# Recognition of a Serratia YmgB/AriR protein by an antibody Fv

The target was a biofilm development regulator of the YmgB/AriR family from Serratia.

Target sequence: MRADSLSQDEIHKLKSIELIIGHCVVILLVKKMRISAENILSQIVIEMESTPDEDKFKLYRAALEFLGTNSKFPSLNNFNTSRK

Starting Fv, numbered sequentially along each chain: VH: QVQLPESGPRLVKPSETLSLTCSVSGESINADYSIWTWIRQHPGKGLEWIGNILLFDITFYSPSLKTRLTISIDTSKNQFYLRLNSATAADTAVYYCARRSKIFIGGVRIYHGLDVWGQGTTVTVSS VL: DIVMTQSPLSLPVTPGEPASISCRSSQSLLRGNGKNLLDWYLQKPGQSPQLLIYLASNRASGVPDRFSGSGSGTYFTLKISRVEAEDVGVYYCMQSQEVSRTFGQGTKVEIK

Computed backbone of the complex, before any changes:
């Protein structure tokens, strides 16, 4: 990603998405769940479903759009498909 | 109001693909809040969640069906679909589509449960 | 997966009397916002399921106030204060705490 080509509004949205993903990862760690693309997506949906705040809903929706259109994270997919 | 009729073949041969359509009427399938759901019920048994599709084509599948299951959406037809590959007799069931969405209560929007269901369609997988 | 266990599995009732159904989850359904992600559904004979209770205690639109839900965490109860003949059918709890939803086994309510 080329940060020098992004508007201040785009930078602000990316930072918000980062905070949401980080928040969801912390939740997964507290639940002692595996960190994977699937679990991160599911946790974002869970948070989106739980919030009555429409501004937060829009941020969760933006995080889902970002991850849904970029769902092929090779390193996260490898963790997601780990065998026992 | 919102209706979710299911359709598709009633008889499927083993090893073939079970394919069903849920036609959404009374609402756009692109509604931001809607989570479109497939559920089945084996003869004489309880309800089993199969999977969801929501905005940005994000899907979640039952772990027991995940390797054989595809749920997809066609916004131009206002429909979503169930494909279950390599069907067996164990897939014989009544199949329902359902919707989860937000409602206004007390001045806020909160997610309701599965508040709209189709009538159900029986699929038999028989050798 | 969160396992949902209902009790009893069969509940014969007399019209006019109260009824109670319990649902236990293998993991807490309580979220940090104080909400419990537990629904109750009724499937009347020959019909599709219908939503009765969402978020453990809220009645869905059109559901009579003789139905009430309570509980938190891992134990939940659906109560019918005065059973009517139209209340027969199979009652299911369902958790929405995870995206992989699971139902209880169902409780069949029928007239004695």

All structures and binding effects here were model predictions, and experiments might show otherwise.

## The hydrophobic face and the Glu49 site

Introducing methionine in place of heavy-chain Tyr33 improved predicted binding. The CDR-H1 tyrosine had hydrogen-bonded to target Glu54 and rested on Phe57. Methionine gave up that bond but reached target Met48, Phe57, Arg61 and Leu64, suggesting that a flexible, nonpolar chain suited this largely hydrophobic patch. This mutant became the baseline.

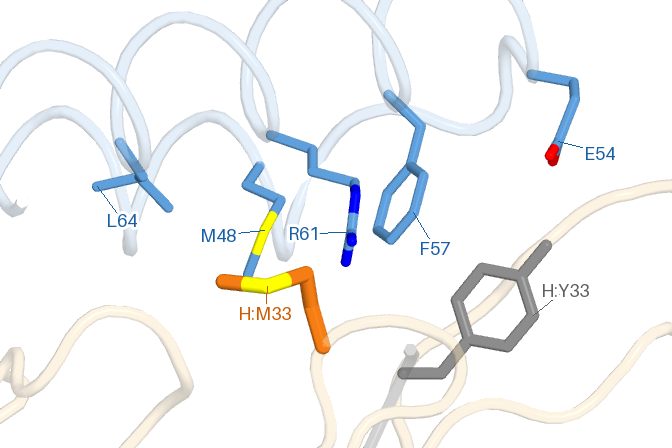
Methionine in place of heavy-chain Tyr33 near target Met48, Glu54, Phe57, Arg61 and Leu64, with the old side chain gray, the new orange and target residues blue. These views use one predicted model apiece and draw its polar contacts as dashes; the text goes by what most predictions agree on, which may be fewer bonds.

With tyrosine in place of light-chain Arg101, modelled binding was greatly reduced. The CDR-L3 arginine had formed a salt bridge with target Glu49, which a neutral ring could not reproduce. The mutant could not be placed reliably on the target, so its contacts remained unknown.

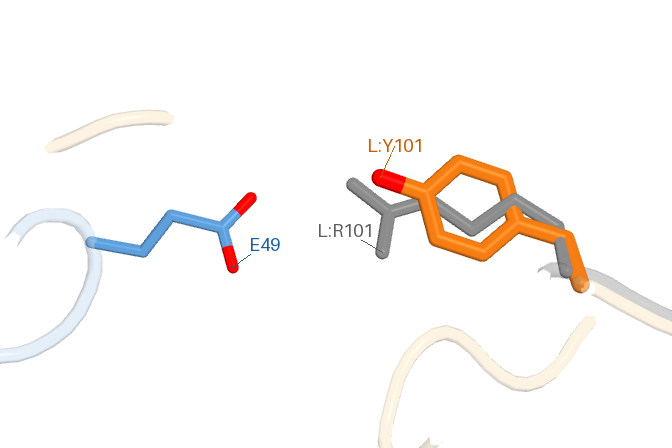
Tyrosine in place of light-chain Arg101, overlaid on the earlier pose beside target Glu49.

In silico, affinity declined with tyrosine in place of heavy-chain Phe60. The CDR-H2 phenylalanine had lain against target Leu41, Ser42 and Val45. Tyrosine kept the latter two and hydrogen-bonded to the Leu41 backbone, but that bond apparently did not repay the cost of bringing a hydroxyl into a nonpolar contact.

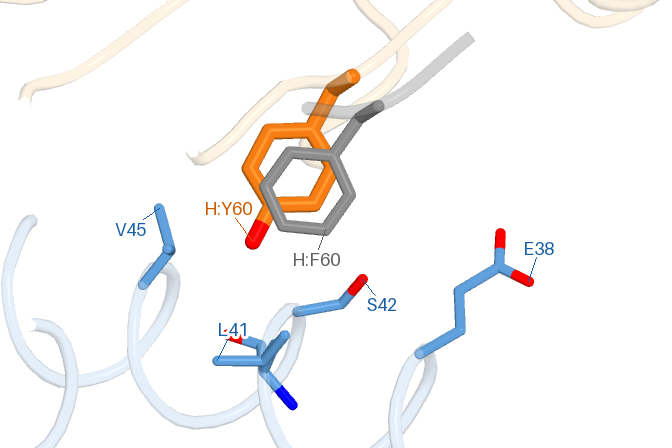
Tyrosine in place of heavy-chain Phe60 near target Glu38, Leu41, Ser42 and Val45.

## The edges of the site

For leucine in place of heavy-chain Phe104 and proline in place of heavy-chain Arg109, the predicted consequence was weaker binding. Both lay in CDR-H3. Position 104 only grazed target Glu54 either way, while proline exchanged the arginine's Glu54 salt bridge and Phe57 contact for packing on Pro52. Proline may also have constrained the loop, but neither replacement was tested alone.

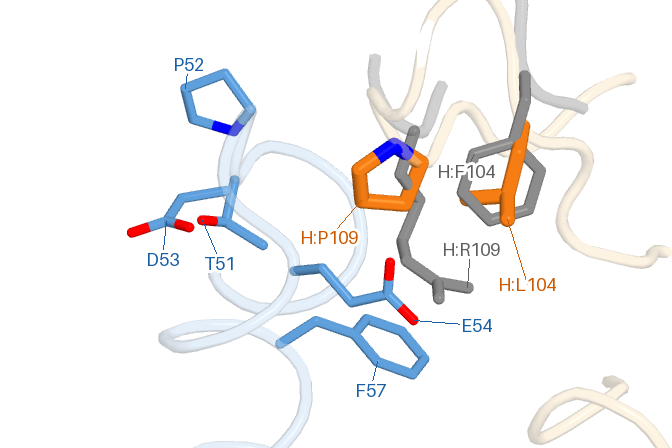
Leucine and proline in place of heavy-chain Phe104 and Arg109, near target Pro52, Glu54 and Phe57.

Arginine in place of light-chain Asn33 left computed binding about level with the baseline. The CDR-L1 asparagine had hydrogen-bonded to the backbone of target Ser50. Arginine found no lasting partner, but light-chain Lys35 took over the bond, perhaps compensating. Asparagine was retained.

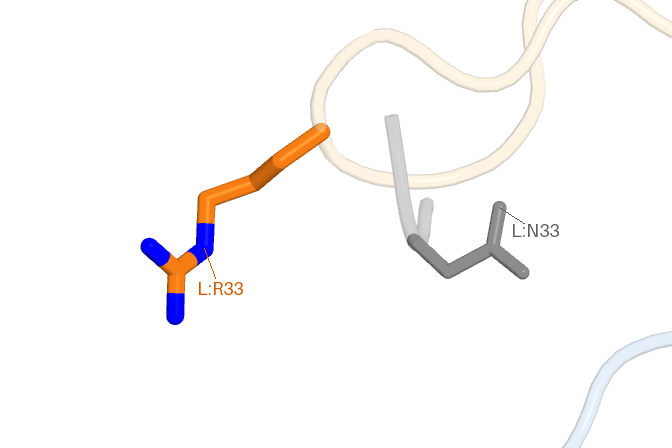
Arginine in place of light-chain Asn33, with the old binder overlaid on the new pose and no target residue near enough to draw.

Introducing tyrosine in place of heavy-chain Asn30 brought no real shift in predicted binding. Both side chains merely brushed target Arg61 from CDR-H1, so the larger ring seemed to add nothing, and it was not kept.

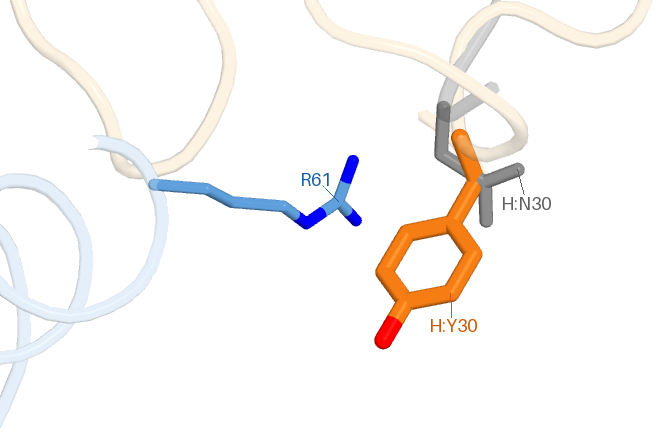
Tyrosine in place of heavy-chain Asn30 beside target Arg61.

## Around target Glu49

With tyrosine in place of heavy-chain Arg100, binding was predicted to fall. The CDR-H3 arginine's salt bridge to target Glu49 disappeared, and the Fv adopted a different pose, with the tyrosine against target Leu6. The charge pair had probably helped fix the original orientation.

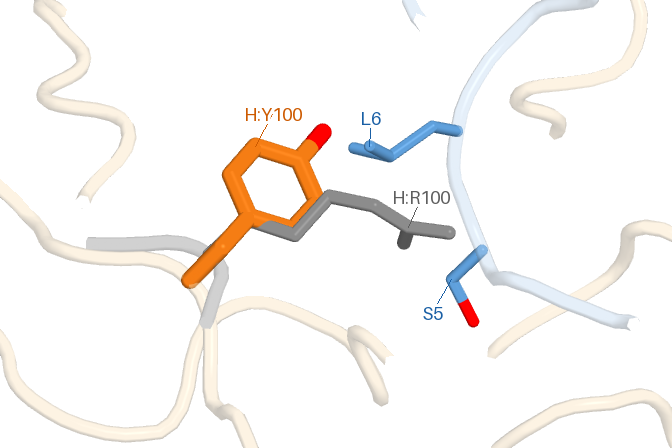
Tyrosine in place of heavy-chain Arg100 near target Ser5 and Leu6, with the old binder overlaid on the new pose.

In silico, tyrosine in place of light-chain Leu37 improved affinity over the baseline. The CDR-L1 leucine had made no consistent contact, and tyrosine only skimmed target Glu49 and Ser50. Meanwhile, heavy-chain Ile35 lost its packing on Glu49, and heavy-chain Lys102 its packing on Phe57. These contacts did not explain the gain, but the mutant became the baseline.

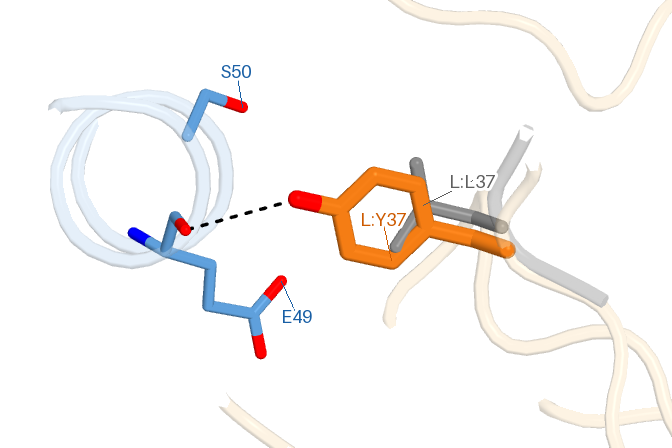
Tyrosine in place of light-chain Leu37 near target Glu49 and Ser50.

For a light-chain mutant with alanine in place of Tyr37, aspartate in place of Ser96 and asparagine in place of Gln97, modelled binding roughly held. Alanine lost the faint target contacts, and in CDR-L3, Asn97 stayed peripheral while Asp96 put a negative charge near target Glu49. Light-chain Arg31 lost its hydrogen bond to the target Ile46 backbone, whereas heavy-chain Ile35 and Phe60 gained packing on Glu49 and Glu38, respectively. Gains and losses may have cancelled, and the baseline stood.

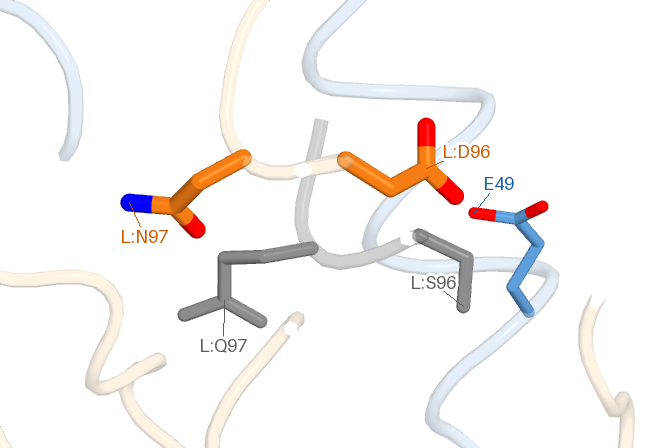
Aspartate and asparagine in place of light-chain Ser96 and Gln97, near target Glu49.

## Packing against the target helices

Relative to the baseline, predicted binding deteriorated with methionine in place of heavy-chain Phe56. The CDR-H2 ring had covered target Arg61, Leu64, Glu65 and Gly68, whereas methionine held no stable contact. This stretch of helix seemed to need a broad, rigid surface.

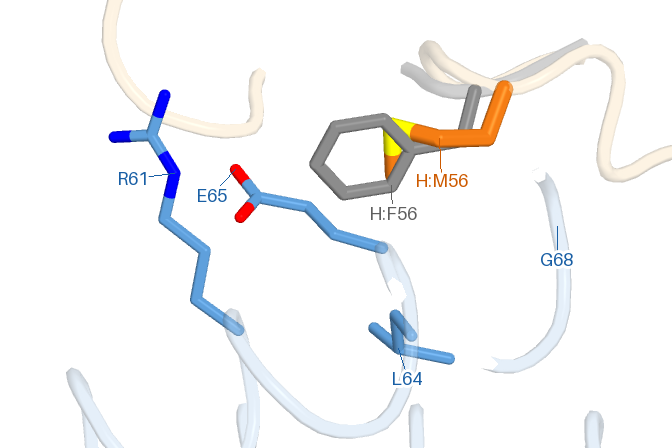
Methionine in place of heavy-chain Phe56 near target Arg61, Leu64, Glu65 and Gly68.

Introducing arginine in place of heavy-chain Tyr111 produced a decline in computed binding. The CDR-H3 tyrosine had packed against target Glu49 and Phe57, but arginine engaged neither, despite the nearby acid. Heavy-chain Val108 also left target Pro52, and heavy-chain Arg109 left Glu54 and Phe57, suggesting that the ring had supported the surrounding loop.

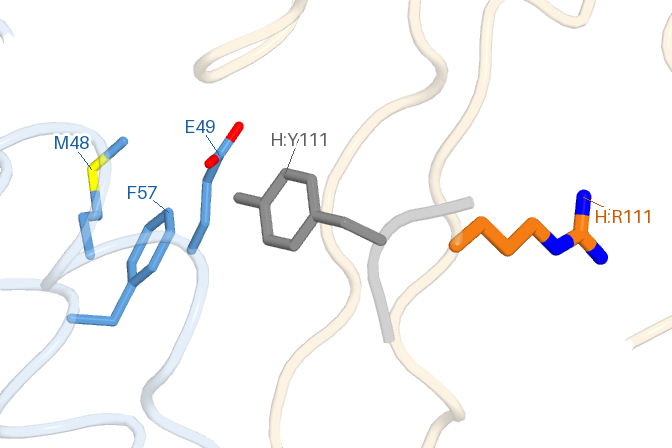
Arginine in place of heavy-chain Tyr111 near target Met48, Glu49 and Phe57.

With serine in place of heavy-chain Ala31, lysine in place of heavy-chain Met33 and isoleucine in place of light-chain Val99, predicted binding was reduced. Position 31 stayed off the target, and isoleucine preserved valine's CDR-L3 contacts with target Ser42 and Val45. Lysine lost methionine's packing on target Met48 and Phe57. A charge at that hydrophobic patch was the likeliest cause, though it was not isolated.

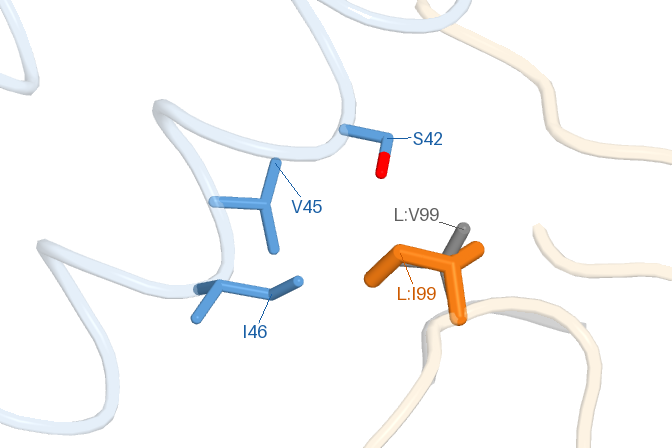
Isoleucine in place of light-chain Val99 near target Ser42, Val45 and Ile46.

In silico, affinity fell steeply with leucine in place of heavy-chain Phe56. Of the ring's target partners, leucine retained only Glu65. As with methionine, hydrophobicity alone appeared insufficient without the flat aromatic shape.

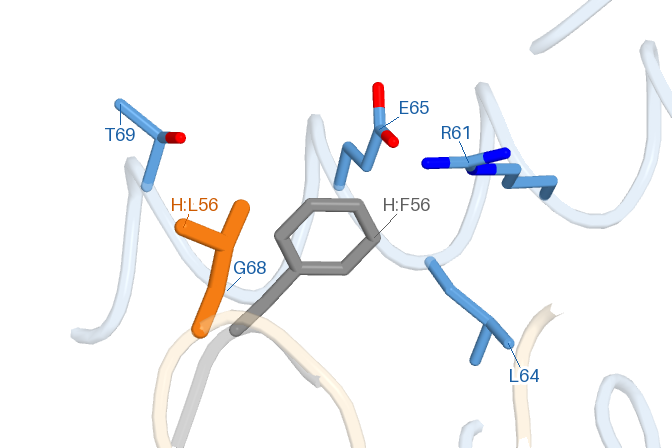
Leucine in place of heavy-chain Phe56 near target Arg61, Leu64, Glu65, Gly68 and Thr69.

## CDR-H3 and the Phe57 patch

For glutamine in place of heavy-chain Ile110 and phenylalanine in place of heavy-chain Tyr111, the predicted consequence was stronger binding. Position 110 made no persistent contact either way. Phenylalanine kept target Glu49 and Phe57 and added Met48. Elsewhere in the heavy chain, Met33 gained packing on target Leu64, Ile35 on Glu49, and Lys102 formed a salt bridge with Glu54. Removing the hydroxyl may have let the ring settle closer, although the replacements were not separated. Both entered the baseline.

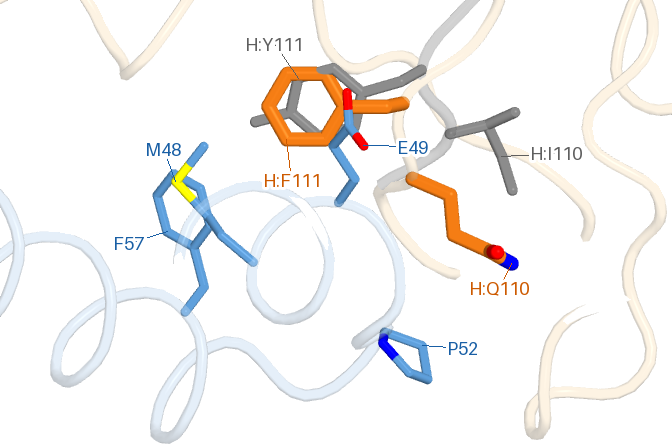
Glutamine and phenylalanine in place of heavy-chain Ile110 and Tyr111, near target Met48, Glu49, Pro52 and Phe57.

Modelled binding improved over the baseline in a heavy-chain mutant with serine in place of Ala31, arginine in place of Lys102 and lysine in place of Arg109. Serine remained out of contact, and Arg102 preserved the Glu54 salt bridge and Phe57 packing on the target. Lys109 gave up its predecessor's bridge to Glu54, and heavy-chain Met33 lost target Leu64. The contacts offered no clear reason for the gain, but showed that a bridge from position 109 was dispensable here. All three replacements were carried forward.

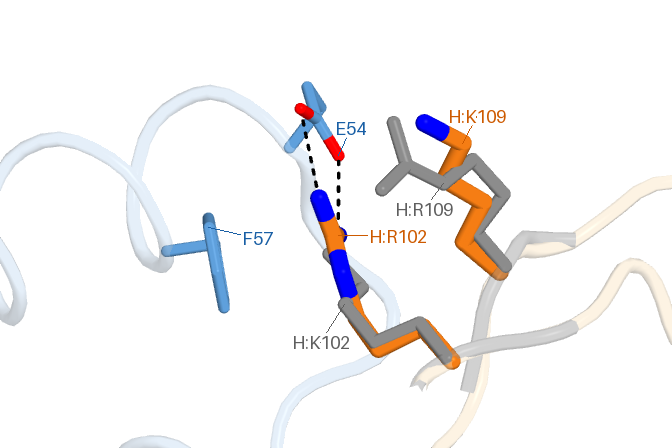
Arginine and lysine in place of heavy-chain Lys102 and Arg109, near target Glu54 and Phe57.

## Contacts at target Val45 and Glu49

Introducing proline in place of heavy-chain Phe60 caused a large drop in predicted binding. Packing on target Leu41, Ser42 and Val45 vanished and the pose moved, leaving proline faintly touching Asn78 and Phe79. Heavy-chain Met33 left its patch, and heavy-chain Asp32 came near the like-charged target Glu54. The phenyl ring had probably served as an anchor.

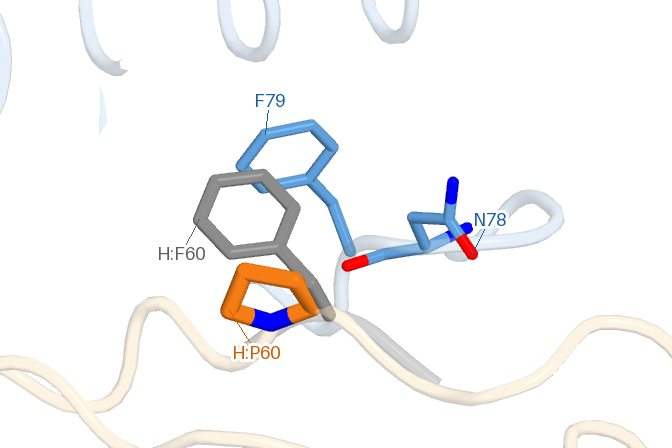
Proline in place of heavy-chain Phe60 near target Asn78 and Phe79, with the old binder overlaid on the new pose.

With lysine in place of heavy-chain Arg100, computed binding was essentially maintained. The salt bridge to target Glu49 survived, while heavy-chain Met33 and Gln110 gained packing on target Leu64 and Pro52, respectively. Positive charge seemed to matter more than which residue supplied it. The baseline kept arginine.

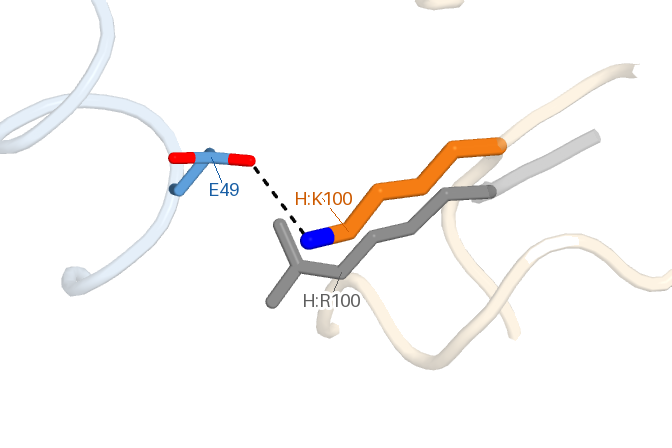
Lysine in place of heavy-chain Arg100 beside target Glu49.

In silico, affinity declined with phenylalanine in place of heavy-chain Leu54, serine in place of heavy-chain Arg100 and alanine in place of light-chain Arg31. In CDR-H2, phenylalanine added target Met48 and Leu64 to leucine's Val45 contact. However, both arginines' salt bridges to target Glu49 were lost, along with Arg31's hydrogen bonds to Ile46 and Ser50. The pose shifted, and heavy-chain Met33 again left its patch. The lost polar contacts plausibly outweighed the new packing, but individual effects could not be assigned.

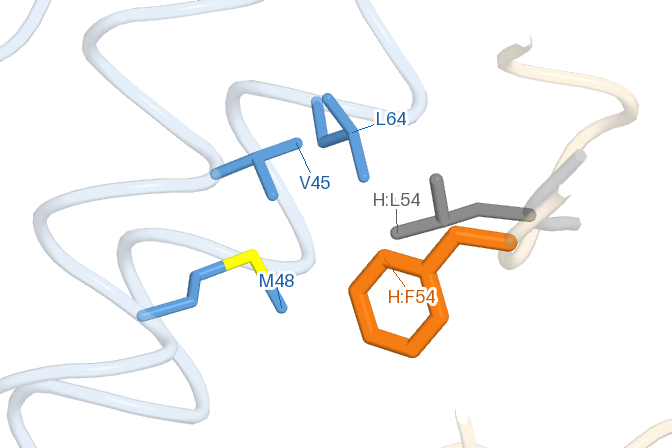
Phenylalanine in place of heavy-chain Leu54 near target Val45, Met48 and Leu64.

## The interface as a whole

The best design carried heavy-chain Ser31, Met33, Arg102, Lys109, Gln110 and Phe111, with light-chain Tyr37. It was predicted to bind far better than the starting Fv, through a confidently modelled interface.

Its sequence: VH: QVQLPESGPRLVKPSETLSLTCSVSGESINSDMSIWTWIRQHPGKGLEWIGNILLFDITFYSPSLKTRLTISIDTSKNQFYLRLNSATAADTAVYYCARRSRIFIGGVKQFHGLDVWGQGTTVTVSS VL: DIVMTQSPLSLPVTPGEPASISCRSSQSLLRGNGKNYLDWYLQKPGQSPQLLIYLASNRASGVPDRFSGSGSGTYFTLKISRVEAEDVGVYYCMQSQEVSRTFGQGTKVEIK

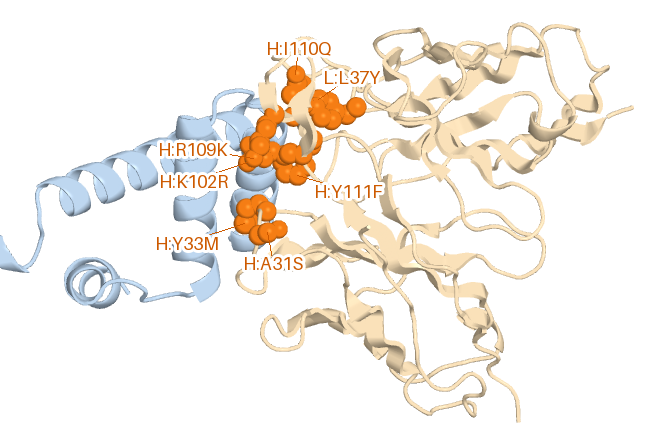
The final complex, with the target pale blue, the binder pale orange and side chains differing from the start as orange spheres.

The predictions favored nonpolar packing along the target's helices. Heavy-chain Phe56 suited the surface around target Arg61, Leu64 and Glu65, heavy-chain Phe60 suited Leu41, Ser42 and Val45, and heavy-chain Met33 and Phe111 covered Met48 and Phe57. They also favored positive charge facing the target's acids: light-chain Arg31 and Arg101 with heavy-chain arginine or lysine 100 at Glu49, and a basic heavy-chain residue 102 at Glu54.

The changes to avoid, by these predictions, were removing the charges around target Glu49, placing a charge at heavy-chain 111 or probably 33, losing the ring at heavy-chain 56 or 60, and adding a hydroxyl at 60.